Nanobody variants against the ADA2a SWIRM domain

The target was the SWIRM domain of the transcriptional adapter ADA2a from Arabidopsis thaliana.

Target sequence: PRIYSGLDTWDVDGLLGADLLSETEKKMCNETRILPVHYLKMLDILTREIKKGQIKKKSDAYSFFKVEPSKVDRVYDMLVHKGIGDST

Starting nanobody, numbered sequentially along the chain: EVQLVESGGGLVQPGGSLTLSCAASGSTISKNTLAWYRQAPGKKRELVAGILILGTLRYADSVKGRFTISRDNAKNSVYLQMNSLRAEDTAVYYCAVLELDDGATVHWGQGTLVTVSS

All structures and binding effects described here were predicted by computation, and none was measured.

The first variant made the binder mutations T33I in CDR1 and T105S in CDR3. Neither threonine had contacts to report, because the starting nanobody could not be placed reliably on the target. The variant was superior by the score and became the running best. Ile33 rested against target Leu40, while Ser105 only grazed target Leu16. The added hydrophobic contact may have helped settle the pose, though neither mutation was tried alone.

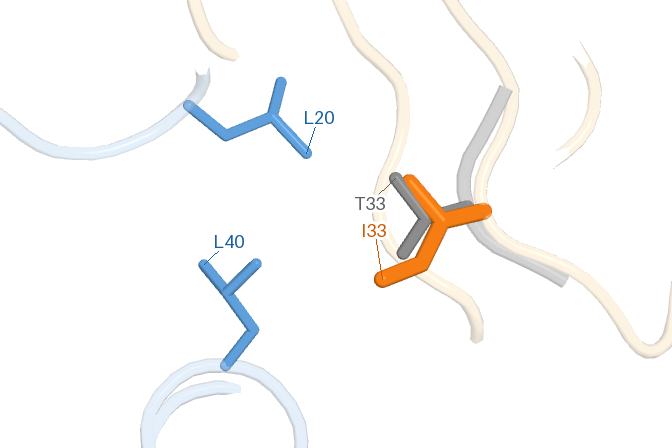
T33I near target Leu20 and Leu40, with the old side chain gray, the new one orange and target residues blue. Only one of the repeated predictions is pictured each time, with dashes for its possible hydrogen bonds; a bond that most other predictions lack is treated as absent in the text.

L52Y and L54Q followed in CDR2, where Leu52 had touched target Leu40 and Asp44, and Leu54 target Asp44 and Arg48. The result was about level with the running best, which stayed. Tyr52 packed against target Leu20 and Leu40 and hydrogen-bonded to the Leu20 backbone. Gln54 bonded to target Asp44 and touched Thr47. The new hydrogen bonds perhaps only repaid the cost of taking polar groups out of water.

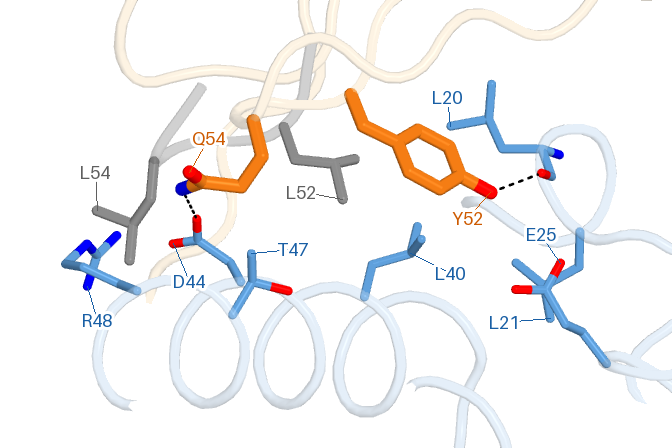
L52Y and L54Q, with target residues including Leu20, Leu40, Asp44 and Thr47.

G50Y and L54H replaced a glycine that just reached target Leu20 and the same leucine beside target Asp44 and Arg48. By the score this pair was inferior, and it was dropped. No reliable pose remained to explain why, although a tyrosine ring may not have fitted in the space of a glycine.

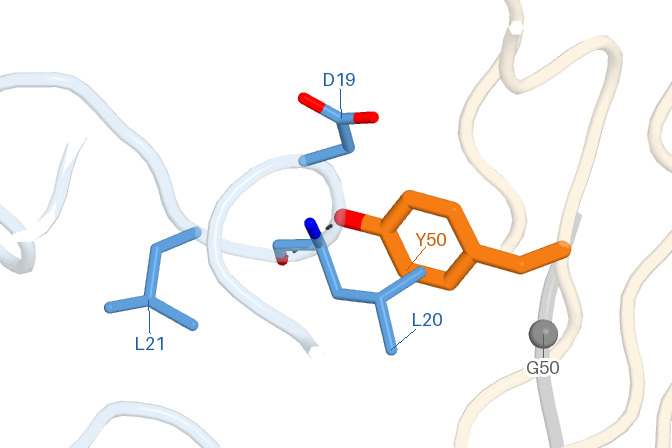
G50Y beside target Asp19, Leu20 and Leu21.

The next variant combined L54S, T56I and R58V. Leu54 had lain against target Asp44 and Arg48, and Thr56 had hydrogen-bonded to that aspartate. Arg58 had bonded to the backbone of target Leu20 and formed a salt bridge with Glu25. The trio proved superior and became the running best. Ser54 bonded to target Asp44 through a backbone hydrogen bond and touched Thr47. Ile56 packed against target Lys82 and Ile84, and both Val58 and the binder's Ile33 met target Leu20. Together, a smaller residue and two nonpolar ones probably let CDR2 settle differently against a largely hydrophobic surface.

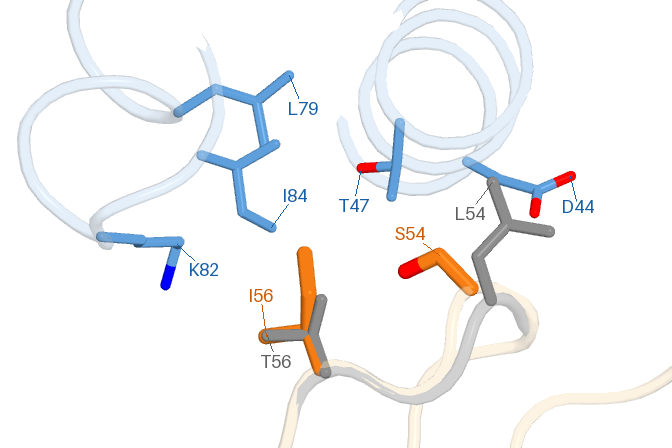
L54S and T56I near target Asp44, Thr47, Lys82 and Ile84, with the old binder laid onto the new pose.

L52M and S105I changed a leucine resting on target Leu40 and a serine at the edge of target Leu16. The variant scored as inferior and was not kept. Met52 still reached Leu40, but Ile105 had no lasting contact, and binder Ile33 lost target Leu20. That loss may have outweighed a new backbone hydrogen bond between binder Ser54 and target Lys51.

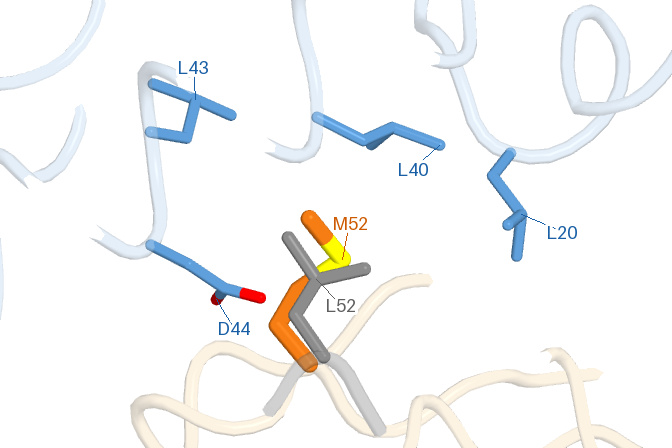
L52M among target Leu20, Leu40, Leu43 and Asp44.

In CDR3, L98Y and A104I enlarged residues that touched target Leu16 and Val37, respectively. The score hardly moved, so the running best stood. Both kept their partners, with Tyr98 adding target Leu20 and Ile104 adding target Leu16, and backbone hydrogen bonds appeared to target Lys41, Asp44 and Lys51. However, binder Ile33 lost Leu20 and binder Val106 lost Leu16, so gains and losses plausibly cancelled.

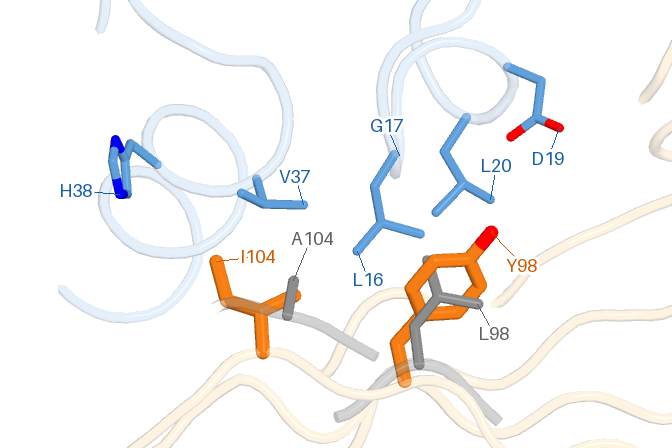
L98Y and A104I, with target residues including Leu16, Leu20 and Val37.

I33V shortened the side chain lying on target Leu20 and Leu40, while A104M lengthened the one on target Val37. This combination was inferior and was discarded. Met104 reached target Leu16 as well as Val37, but Val33 lost Leu40 and merely brushed Leu20. Thinner packing at binder position 33 seemed the likelier cause.

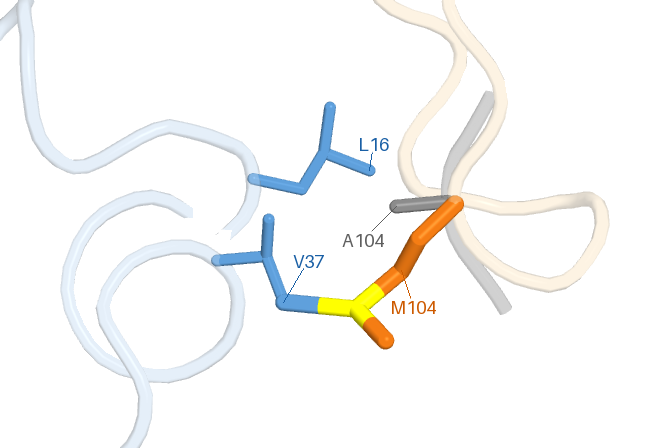
A104M beside target Leu16 and Val37.

I53P and V106E altered residues in contact with target Asp44 and Leu16, respectively. Slightly superior by the score, this variant became the running best. Pro53 and Glu106 kept those contacts. Binder Ser54 gained packing and another hydrogen bond with target Asp44, plus a backbone bond to Lys51. Proline restricts the backbone and may have held its neighbor in a better position, although a contribution from Glu106 could not be excluded.

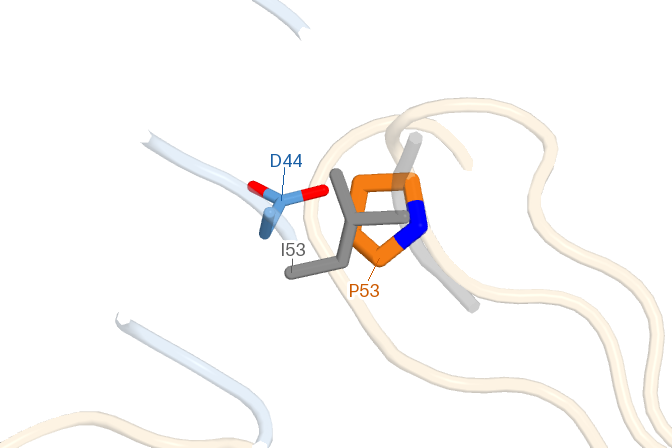
I53P next to target Asp44.

D102P and A104P put two prolines into CDR3. Asp102 had no persistent partner, and Ala104 by then only skimmed target Leu16 and Val37. The pair came out slightly superior and was carried forward. Pro102 made no regular contact either, whereas Pro104 packed against both Leu16 and Val37. Closer nonpolar contact, a stiffer loop or both could account for the small gain.

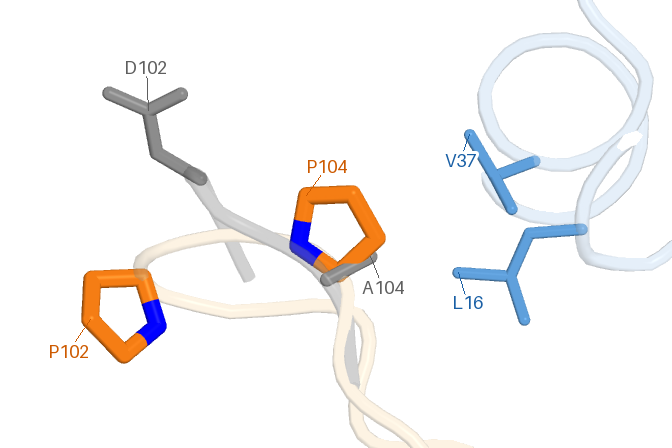
A104P and D102P, with target Leu16 and Val37.

L52N and V58I replaced the leucine on target Leu40 and the valine on target Leu20. The variant was far inferior to the running best and was rejected. Ile58 touched target Leu20 and Leu21, but Asn52 held no stable contact. Binder Ser54 lost its hydrogen bonds to target Asp44, and framework Leu47 lost target Asp19. Asparagine was probably too short and polar to cover Leu40, which leucine, methionine and tyrosine had all reached.

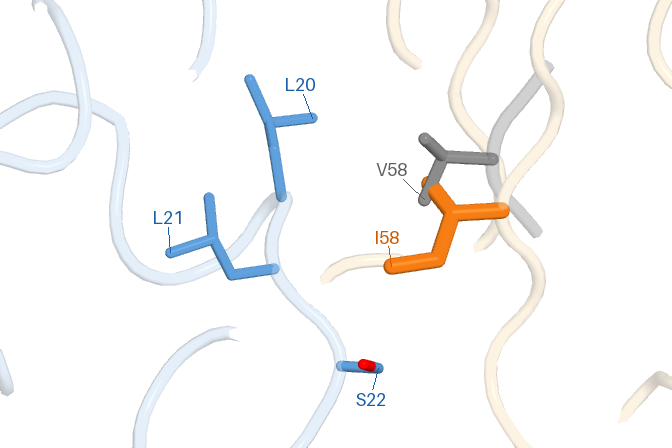
V58I near target Leu20, Leu21 and Ser22.

I29V, P53I and G103D came next. Of the old residues, only Pro53 consistently touched the target, at Asp44. The score was essentially unchanged, and none was adopted. Ile53 still met Asp44, while Val29 and Asp103 found no steady partners. Binder Ser54 lost its hold on Asp44, which fitted the proposed role of proline. New packing of binder Ile56 on target Lys82 and binder Leu100 on target Leu40 may have compensated.

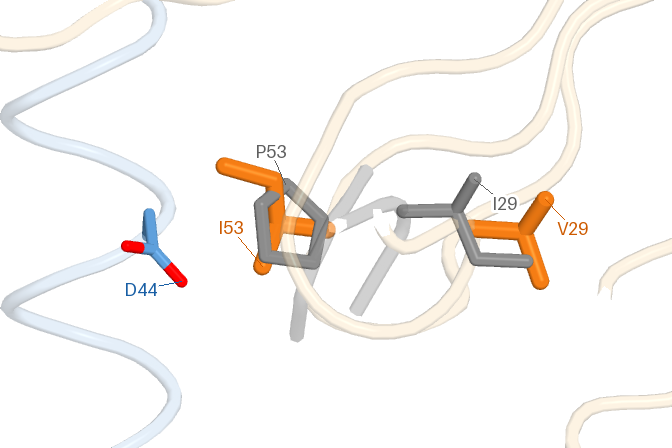
P53I and I29V, with target Asp44.

I29V was also paired with V58R, changing the noncontacting Ile29 and the valine on target Leu20. This variant roughly tied with the running best, which was retained. Arg58 restored the salt bridge to target Glu25 and bonded to the backbones of Leu20 and Ile84. Binder Ile56 shifted from target Ile84 to Thr47 and Gly85. Position 58 apparently accepted either polar bonds or nonpolar packing, suggesting that the earlier triple mutation owed more to positions 54 and 56.

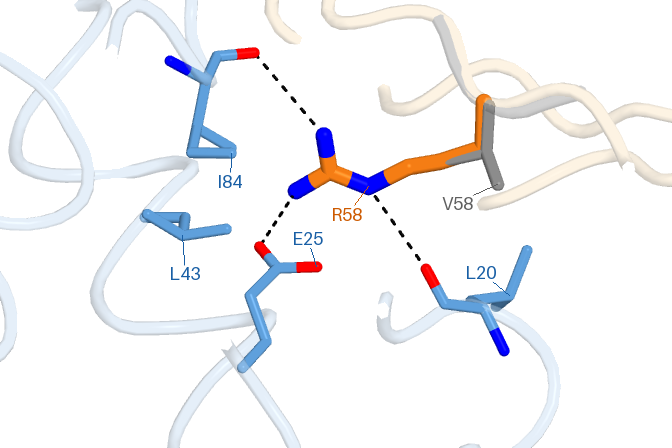
V58R among target Leu20, Glu25, Leu43 and Ile84.

L98V and L100Q replaced two CDR3 leucines, the first on target Leu16 and the second on target Val37 and Lys41. Neither clearly superior nor inferior, the variant was set aside. Val98 kept Leu16, and Gln100 traded its packing for a hydrogen bond to the Val37 backbone, apparently an even exchange.

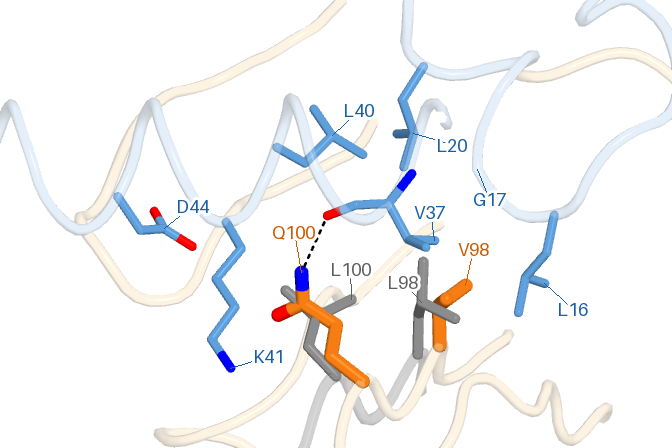
L100Q and L98V, with target residues including Leu16, Val37 and Lys41.

S54N and L100R changed the serine engaged with target Asp44, Thr47 and Lys51 and the leucine on target Val37 and Lys41. The score marked this variant as far inferior, and it was dropped. The nanobody could no longer be placed with confidence, so no contacts explained the result. Asparagine might have disturbed the serine's hydrogen bonds, or arginine might have been repelled by Lys41.

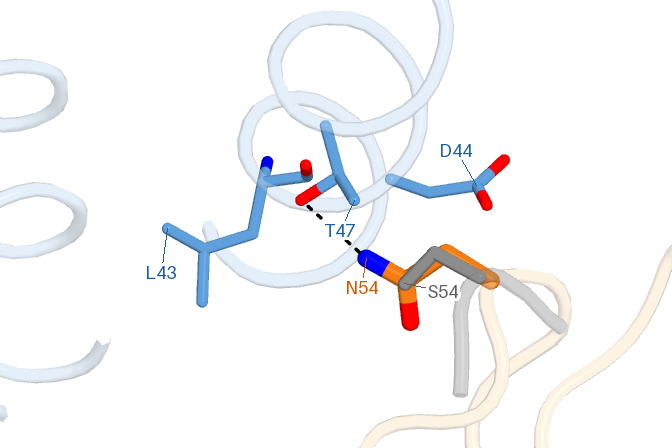
S54N beside target Leu43, Asp44 and Thr47.

S54Y and I56W put aromatic rings in place of that same serine and the isoleucine on target Ile84. The outcome was inferior by the score, leaving the running best in place. Trp56 spread over target Leu43, Leu79, Lys82 and Ile84 and hydrogen-bonded to Thr47. Tyr54 lay on target Asp44, Thr47 and Arg48 but made none of the serine's hydrogen bonds, and binder Pro53 lost Asp44. The added bulk probably kept the loop from sitting close.

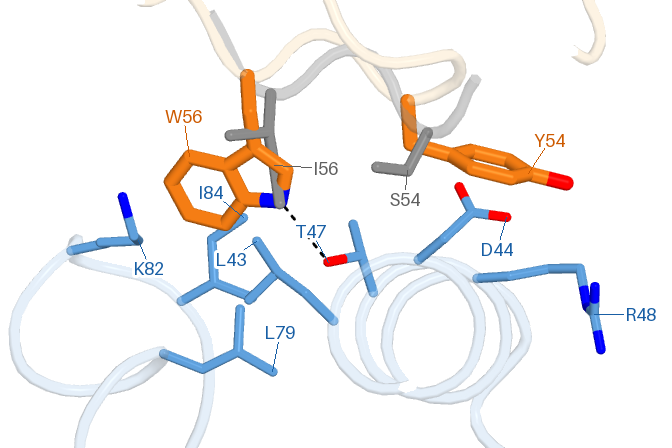
I56W and S54Y, with target residues including Leu43, Asp44, Thr47 and Ile84.

The best design overall carried T33I, I53P, L54S, T56I, R58V, D102P, A104P, T105S and V106E. It was far superior to the start by the score, and its interface was predicted with moderate confidence.

Its sequence: EVQLVESGGGLVQPGGSLTLSCAASGSTISKNILAWYRQAPGKKRELVAGILPSGILVYADSVKGRFTISRDNAKNSVYLQMNSLRAEDTAVYYCAVLELDPGPSEHWGQGTLVTVSS

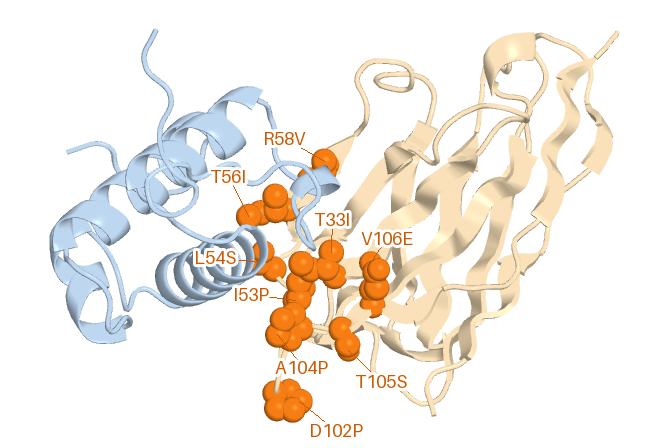
The whole final complex, with the target pale blue, the binder pale orange and side chains that differ from the start as orange spheres.

The predictions favored a binder that covered the target's hydrophobic residues with medium-sized nonpolar side chains. Binder Ile33, Leu47, Leu52 and Val58 covered the patch formed by target Leu20 and Leu40, and binder Ile56 met target Ile84. In CDR3, Leu98, Leu100 and Pro104, joined by Glu106, covered target Leu16 and Val37. Polar anchors came from a small Ser54 bonded to target Asp44 and Lys51, framework Tyr37 bonded to target Asp19, and binder Asp101 paired with target Lys41. Binder positions 58 and 98 tolerated quite different side chains.

The mutations to avoid were all tried in pairs, so individual blame remained an inference. The predictions disfavored variants with a shorter side chain at binder position 33, a bulky one at 50, a small polar one at 52, large aromatics at both 54 and 56, Met52 with Ile105, or Asn54 with a positive charge at 100.